# Side-chain substitutions in a minibinder against ribonuclease VapC

Target, ribonuclease VapC from Acidobacteriota: MRAAARHAASTRRPRATLNPERRIMAIRVIDTDVWSYIYKSRDEGKLYQPHLFGNILVISFQTQAELIRWALSASWSPRRRQHLELRLGKYVVEYSSYALSLHWAEVMESARRNGRPIVAADAWIAATALYLGAPLITHNKTDFVGVDGLAVISEA

Starting minibinder, 64 residues: MSKEEIDFAKKKAIRKFLEFLSKQVTDEELLKMIAEIMDAIDNGDDLETIEDKLNKLLDKMDEN

Here is the predicted structure of the unmutated complex.
Amino acid sequence: MRAAARHAASTRRPRATLNPERRIMAIRVIDTDVWSYIYKSRDEGKLYQPHLFGNILVISFQTQAELIRWALSASWSPRRRQHLELRLGKYVVEYSSYALSLHWAEVMESARRNGRPIVAADAWIAATALYLGAPLITHNKTDFVGVDGLAVISEA
Amino acid sequence: MSKEEIDFAKKKAIRKFLEFLSKQVTDEELLKMIAEIMDAIDNGDDLETIEDKLNKLLDKMDEN
């Protein structure tokens, strides 16, 4: 981790500033779409860098599976798959557990009751954010509007 | 979800991050600091204590 600039320049957003006296790394859960934009060096991905820099980045096991599937579907070479693995190494992967499954069930029920159903894959990602008490960073915030208690950061 | 549940999940995520970091670092002082934080997590120290130790580690890593 190269950290010298992490605490300073990336926090110049118009939103609420971090409390500089605490210097606490925050946890951020990254949706597959944002991860992909960053990996592909898309302009959309650049919008998210200030939310990621200096923080502990988490992805759901669901996102990990989607990215592995992507590499398989695109018939990536072993070298390109190794590159993906190195890039994924910058993220903590949250695997399933009874506690995460409980959050998943609560997410699915919350979205249903609110009339904004969520697909099961997205529910795992939302559950990861709720389990960690951390914001979800996504470019598709409307997919998550039915989820009670979910903090969402989106540049869409 | 209760504060204790969230704190447990955060400590677990921090521990996983430290496990990854320990594989990337060769500096013996940094490795000792990482191990001490992981031990504090395993010993049940509260989240505020863990976060303070983590910030000191990151400050040390920033001294180039």

All structures and binding effects described here were computed, and none is an experimental observation.

In the starting complex, binder helix 1 lay across a largely hydrophobic target surface that included Met25, Ile27, Ile56, Val92, Tyr131 and Leu132. Binder Lys12 and Lys16 formed salt bridges with target Glu94, while helix 3 met the target loop from Arg23 to Met25. This design was the first running best.

## Helix 1 and the hydrophobic surface

Phe17Lys was predicted to make the binder neither tighter nor looser than the running best. In helix 1, Phe17 had rested against target Met25 and Ile56, and the lysine kept only Ile56. The binder shifted and brought its Ile14 against Ile56, which may have offset the loss. The substitution was not retained.

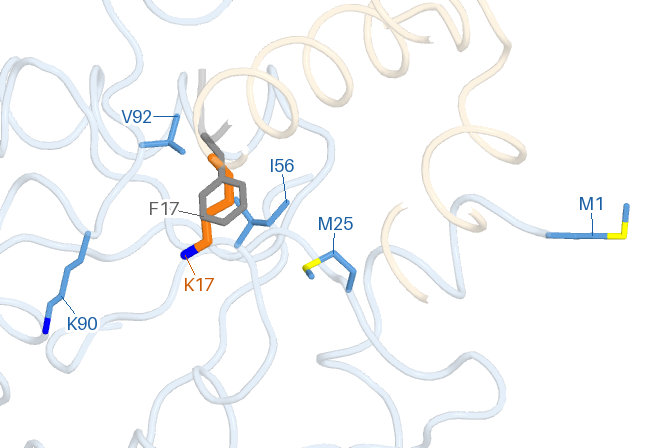
Phe17Lys near target Met25 and Ile56, with the old side chain gray, the new one orange and target residues blue. Only one of the repeated predictions is pictured each time, with dashes for its possible hydrogen bonds; the text goes by what most predictions agree on, which may be fewer bonds.

The Lys10Leu variant was expected to be less able to bind. Binder Lys10 had lain against target Ile27, a neighbor that might seem to suit leucine. The variant could not be placed reliably on the target, however, so no new contacts explained the decline.

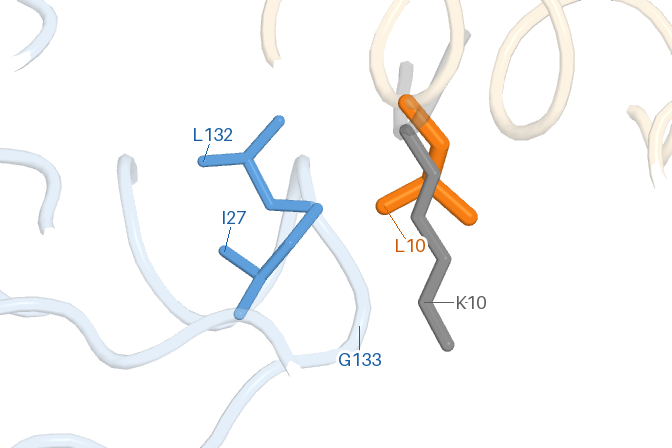
Lys10Leu beside target Ile27, Leu132 and Gly133.

Ala9Leu registered as a predicted regression from the running best. The methyl group of binder Ala9 had fitted against target Tyr131 and Leu132, and with leucine the binding mode became uncertain. There was probably too little room for a larger side chain.

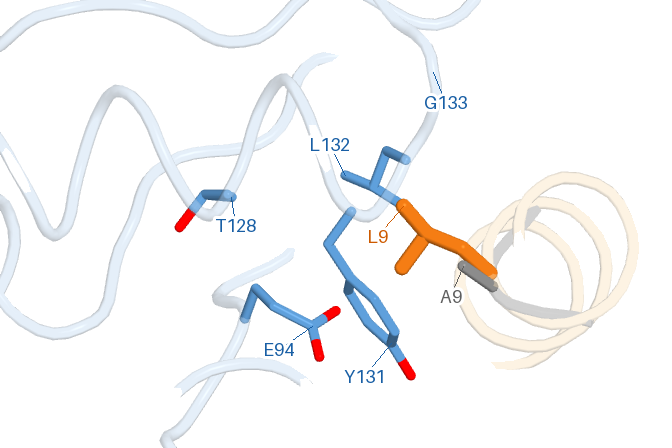
Ala9Leu, overlaid on the earlier pose, near target Tyr131 and Leu132.

Glu5Phe was computed to be unfavorable for binding. Glu5, early in helix 1, had only grazed target His103, yet its replacement left no dependable arrangement of the complex. So slight a contact offered little explanation.

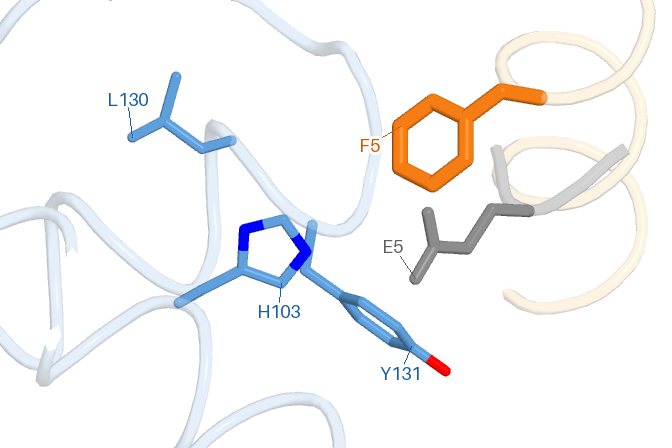
Glu5Phe near target His103, Leu130 and Tyr131.

Given Lys10Phe, the model expected diminished binding. Lysine's contact with target Ile27 again gave way to an uncertain placement. Since both leucine and phenylalanine had fared poorly, the site may prefer a slender, flexible chain whose charged tip can remain in water.

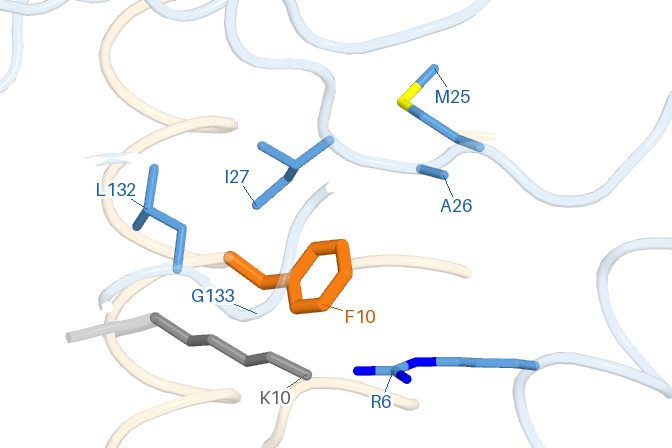
Lys10Phe among target Met25, Ile27 and Leu132.

## The flanking contacts of helices 1 and 3

Ile6Gln + Lys10Met + Lys16Arg likely made a looser binder, according to the prediction. In helix 1, Ile6 had touched target Gly133 and Lys10 target Ile27. Lys16 had lain along target Val92, hydrogen-bonded to the Val93 backbone and paired with Glu94. Arginine preserved the charge, but the complex was poorly defined, and the loss could not be assigned to one substitution.

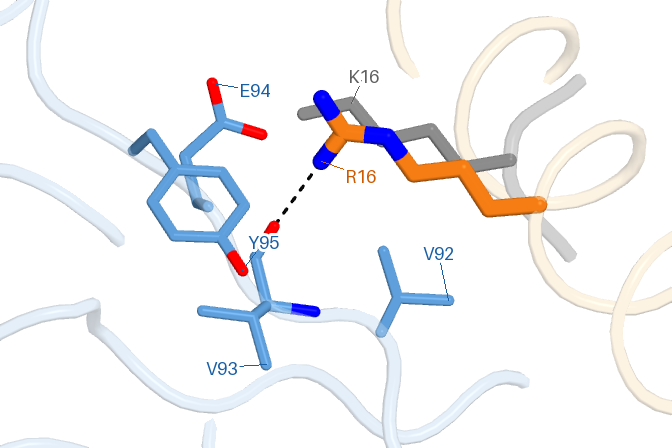
Lys16Arg beside target Val92, Val93 and Glu94.

Lys10Val + Leu54Asp + Asp59Lys was predicted to leave the binder less able to engage VapC. The original residues had contacted target Ile27, Met25 and Arg23, respectively, and no trustworthy pose emerged without them. In helix 3, putting a charge beside the target's methionine and reversing the charge opposite its arginine were both plausible costs, although neither was isolated.

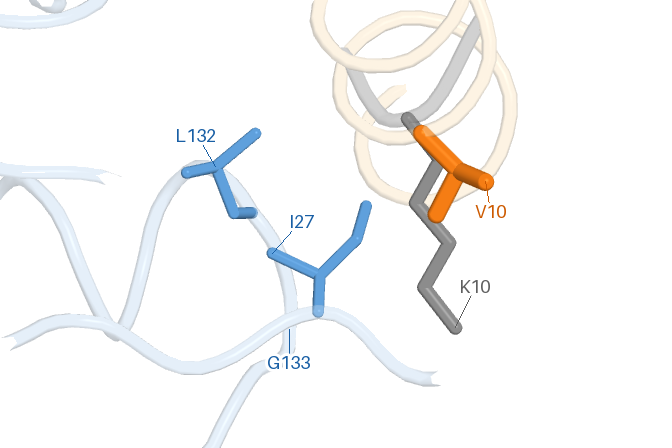
Lys10Val, superposed on the earlier pose, near target Ile27, Leu132 and Gly133.

Glu5Leu + Ala13Phe + Asn55Ile marked a computed step back from the running best. All three original residues had made only glancing contacts: Glu5 with target His103, Ala13 with Ile27, Val92 and Leu132, and Asn55 with Arg22 through Met25. The variant's position on the target was unresolved. Crowding by phenylalanine beneath helix 1 was one possible cause, and the starting design remained the running best.

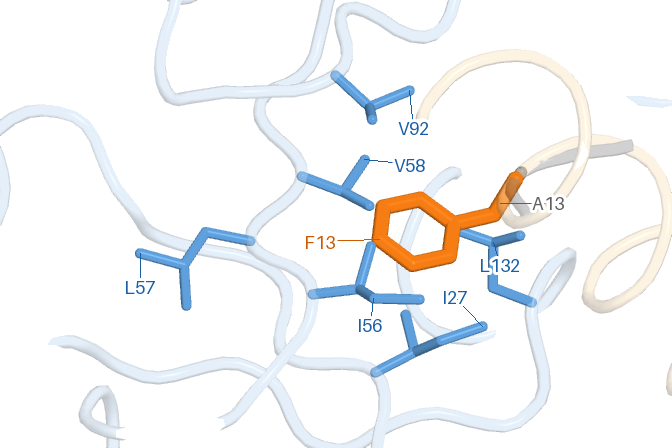
Ala13Phe, laid onto the earlier pose, among target Ile27, Val58, Val92 and Leu132.

## Around target Gly89 and the Met25 loop

Phe20Tyr was predicted to be strongly favorable for binding and became the running best. Phe20 in helix 1 had rested on target Gly89, whereas tyrosine reached Lys90 as well. The binder also shifted, so that its Ile14 met target Ile56 and its Asn55 lay against target Ile24 and hydrogen-bonded to the Met25 backbone. A ring with a polar tip may suit this partly polar edge, and the reseating of both helices probably contributed.

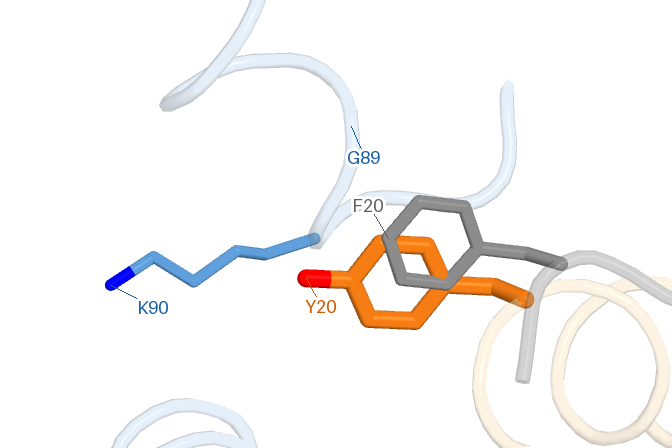
Phe20Tyr beside target Gly89 and Lys90.

Given Tyr20Trp + Leu58Asp + Asp62Ala, the model expected improved binding, and all three were carried forward. Tryptophan kept the contacts with target Gly89 and Lys90 and added a hydrogen bond to the Gly89 backbone. In helix 3, Asp58 stayed against target Met25 as leucine had. Asp62 had brushed target Arg2 and Arg23, while alanine had no consistent partner at this stage. This variant alone could not apportion the gain.

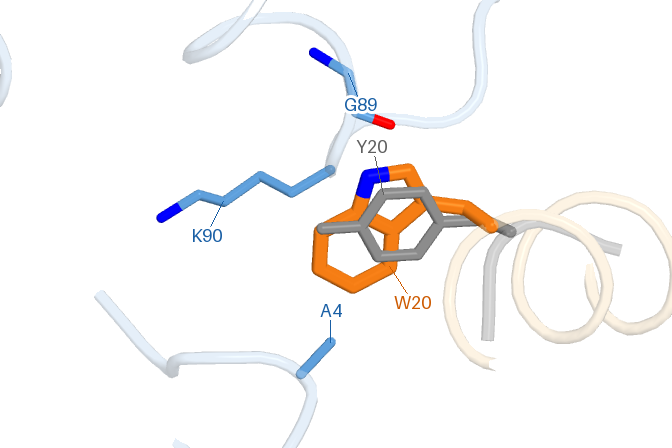
Tyr20Trp near target Ala4, Gly89 and Lys90.

Asn55Gln left the modelled binding neither tighter nor looser and was not kept. The longer amide in helix 3 still touched target Ile24, but its backbone hydrogen bond moved from target Met25 to Arg23, apparently an even exchange.

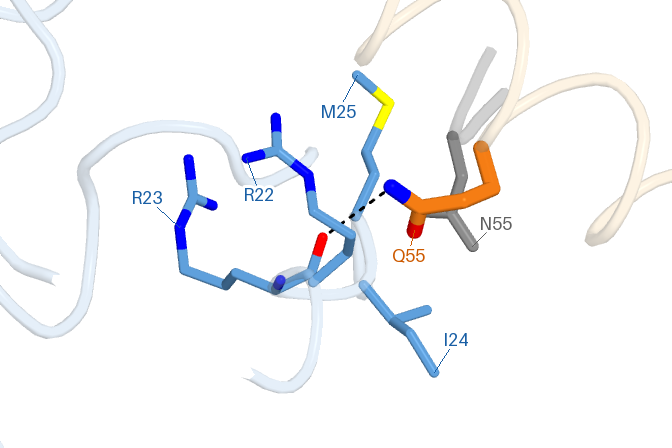
Asn55Gln alongside target Arg23, Ile24 and Met25.

## Along helix 1 to the amino terminus

The Ala13Val variant was expected to bind about as well as the running best, which stayed unchanged. Valine settled against target Ile27, Val58, Val92 and Leu132, which alanine had scarcely reached. The binder moved, however, separating its Ala9 from target Leu132 and its Ile14 from target Ile56. Filling one space seemed to cost packing nearby.

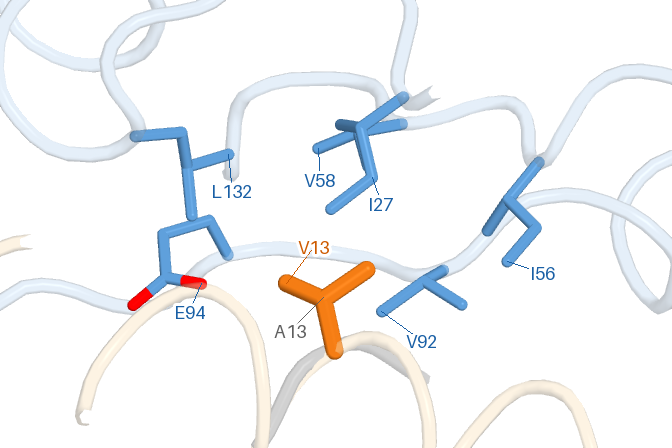
Ala13Val among target Ile27, Val58, Val92 and Leu132.

Trp20Tyr amounted to no appreciable predicted change, and tryptophan was retained. Tyrosine preserved the packing against target Gly89 and Lys90 without the backbone hydrogen bond. That bond therefore appeared dispensable, suggesting that the earlier gain owed something to Leu58Asp, Asp62Ala or both.

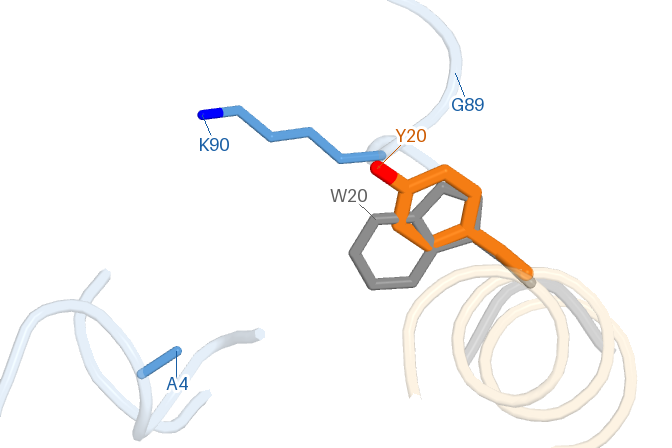
Trp20Tyr near target Ala4, Gly89 and Lys90.

Met1Ser was computed to be favorable and joined the running best. The binder's terminal methionine had lain against target His103 and Tyr131, which serine only skimmed. Binder Glu5 now hydrogen-bonded to His103 and rested against Tyr131, so the smaller residue may have helped by giving Glu5 access to this patch.

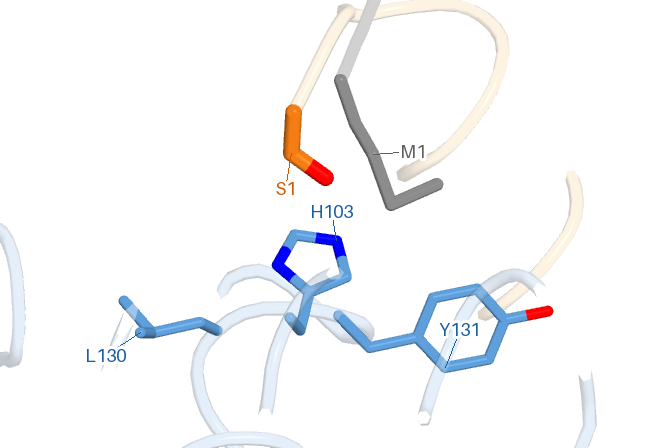
Met1Ser near target His103, Leu130 and Tyr131.

## The Tyr131 and Ile56 patches

Given Ser1Lys + Ala9Leu + Phe17Tyr, the model expected greatly diminished binding. Ser1 had sat loosely near target His103, Ala9 against Tyr131 and Leu132, and Phe17 against Met25 and Ile56. No reliable complex was obtained for the variant. Ala9Leu was a reasonable suspect from its earlier result, but the other substitutions could also have contributed.

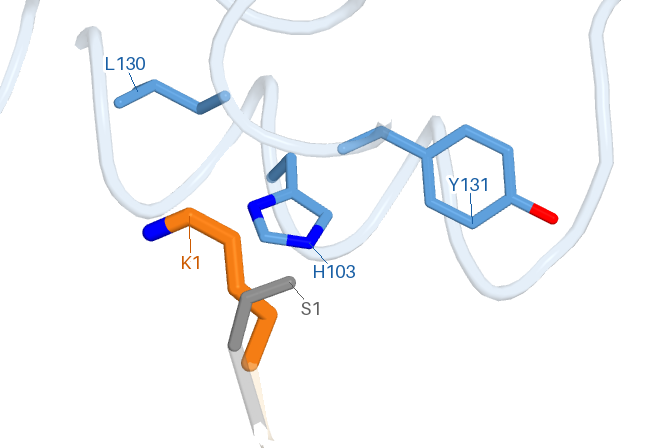
Ser1Lys, overlaid on the earlier pose, near target His103, Leu130 and Tyr131.

Ser1Trp + Glu5Val + Ile6Val was predicted to make a looser binder. In a shifted pose, tryptophan gained packing against target Leu102 and His103 and a hydrogen bond to the latter, while binder Lys10 reached target Gly133. Val5, however, lost glutamate's hydrogen bond to His103 and most of its contact with Tyr131, and Val6 hardly reached Gly133. The new contacts apparently could not repay these losses in helix 1.

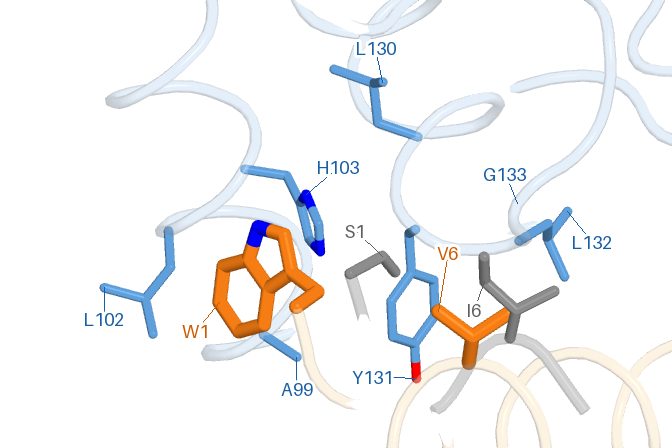
Ser1Trp and Ile6Val near target Leu102, His103, Tyr131 and Gly133.

The Phe17Leu variant was expected to be far less able to bind. Leucine kept target Ile56 but lost Met25, and the binder shifted. Its Lys16 gained a hydrogen bond to the target Val93 backbone, while its Asp58 lost a salt bridge that had by then formed with target Arg23. Lysine at position 17 had also lost Met25, without penalty, in the starting design. The cost here may therefore have depended on the later background and its helix 3 contacts.

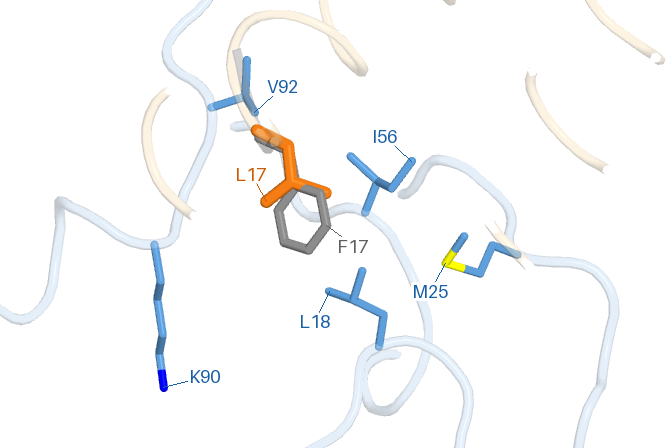
Phe17Leu near target Met25, Ile56 and Val92.

Ala9Leu, made alone on the current running best, was a large predicted regression. Alanine's close fit against target Tyr131 and Leu132 again gave way to an undefined binding mode. A loss in both backgrounds supported the inference that leucine was too bulky here.

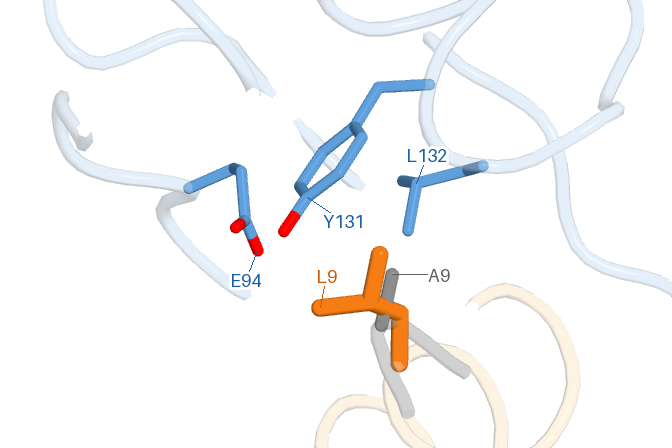
Ala9Leu beside target Glu94, Tyr131 and Leu132.

## The interface as a whole

The best design overall was the one obtained with Met1Ser: SSKEEIDFAKKKAIRKFLEWLSKQVTDEELLKMIAEIMDAIDNGDDLETIEDKLNKLDDKMAEN

It differed from the start by Met1Ser + Phe20Trp + Leu58Asp + Asp62Ala and was predicted to bind far better, through a confidently modelled interface. In this complex, binder Asp58 paired with target Arg2 and Arg23, Ala62 touched target Arg13, and Trp20 also reached the target's Met1.

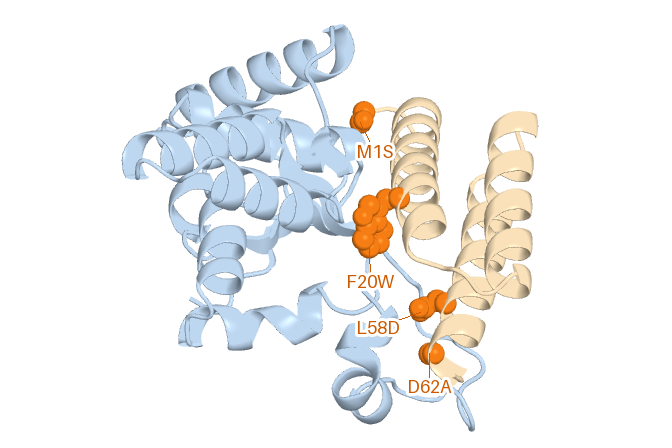
The final complex, with the target pale blue, the binder pale orange and side chains that differ from the start as orange spheres.

The predictions favored a binder whose helix 1 carried a small residue at position 9 against target Tyr131 and Leu132, lysine at 10 against Ile27, and phenylalanine at 17 across Met25 and Ile56. Position 20 was best served by an aromatic ring with a polar group, either tyrosine or tryptophan, over target Gly89 and Lys90. Near the terminus, the preferred combination was Ser1, Glu5 and Ile6, with the glutamate bonding to target His103. Binder Lys12, Ile14 and Lys16 completed this face, although none was varied alone. In helix 3, either amide served at position 55 to bond to the target backbone, while Leu54 covered target Met25 and Asp58 complemented the nearby arginines.

The predictions argued against leucine at position 9, hydrophobic replacements for Lys10 or Glu5 and, in the refined interface, leucine at position 17. Added packing, as at positions 1 and 13, brought no predicted benefit when neighboring contacts were lost along with it.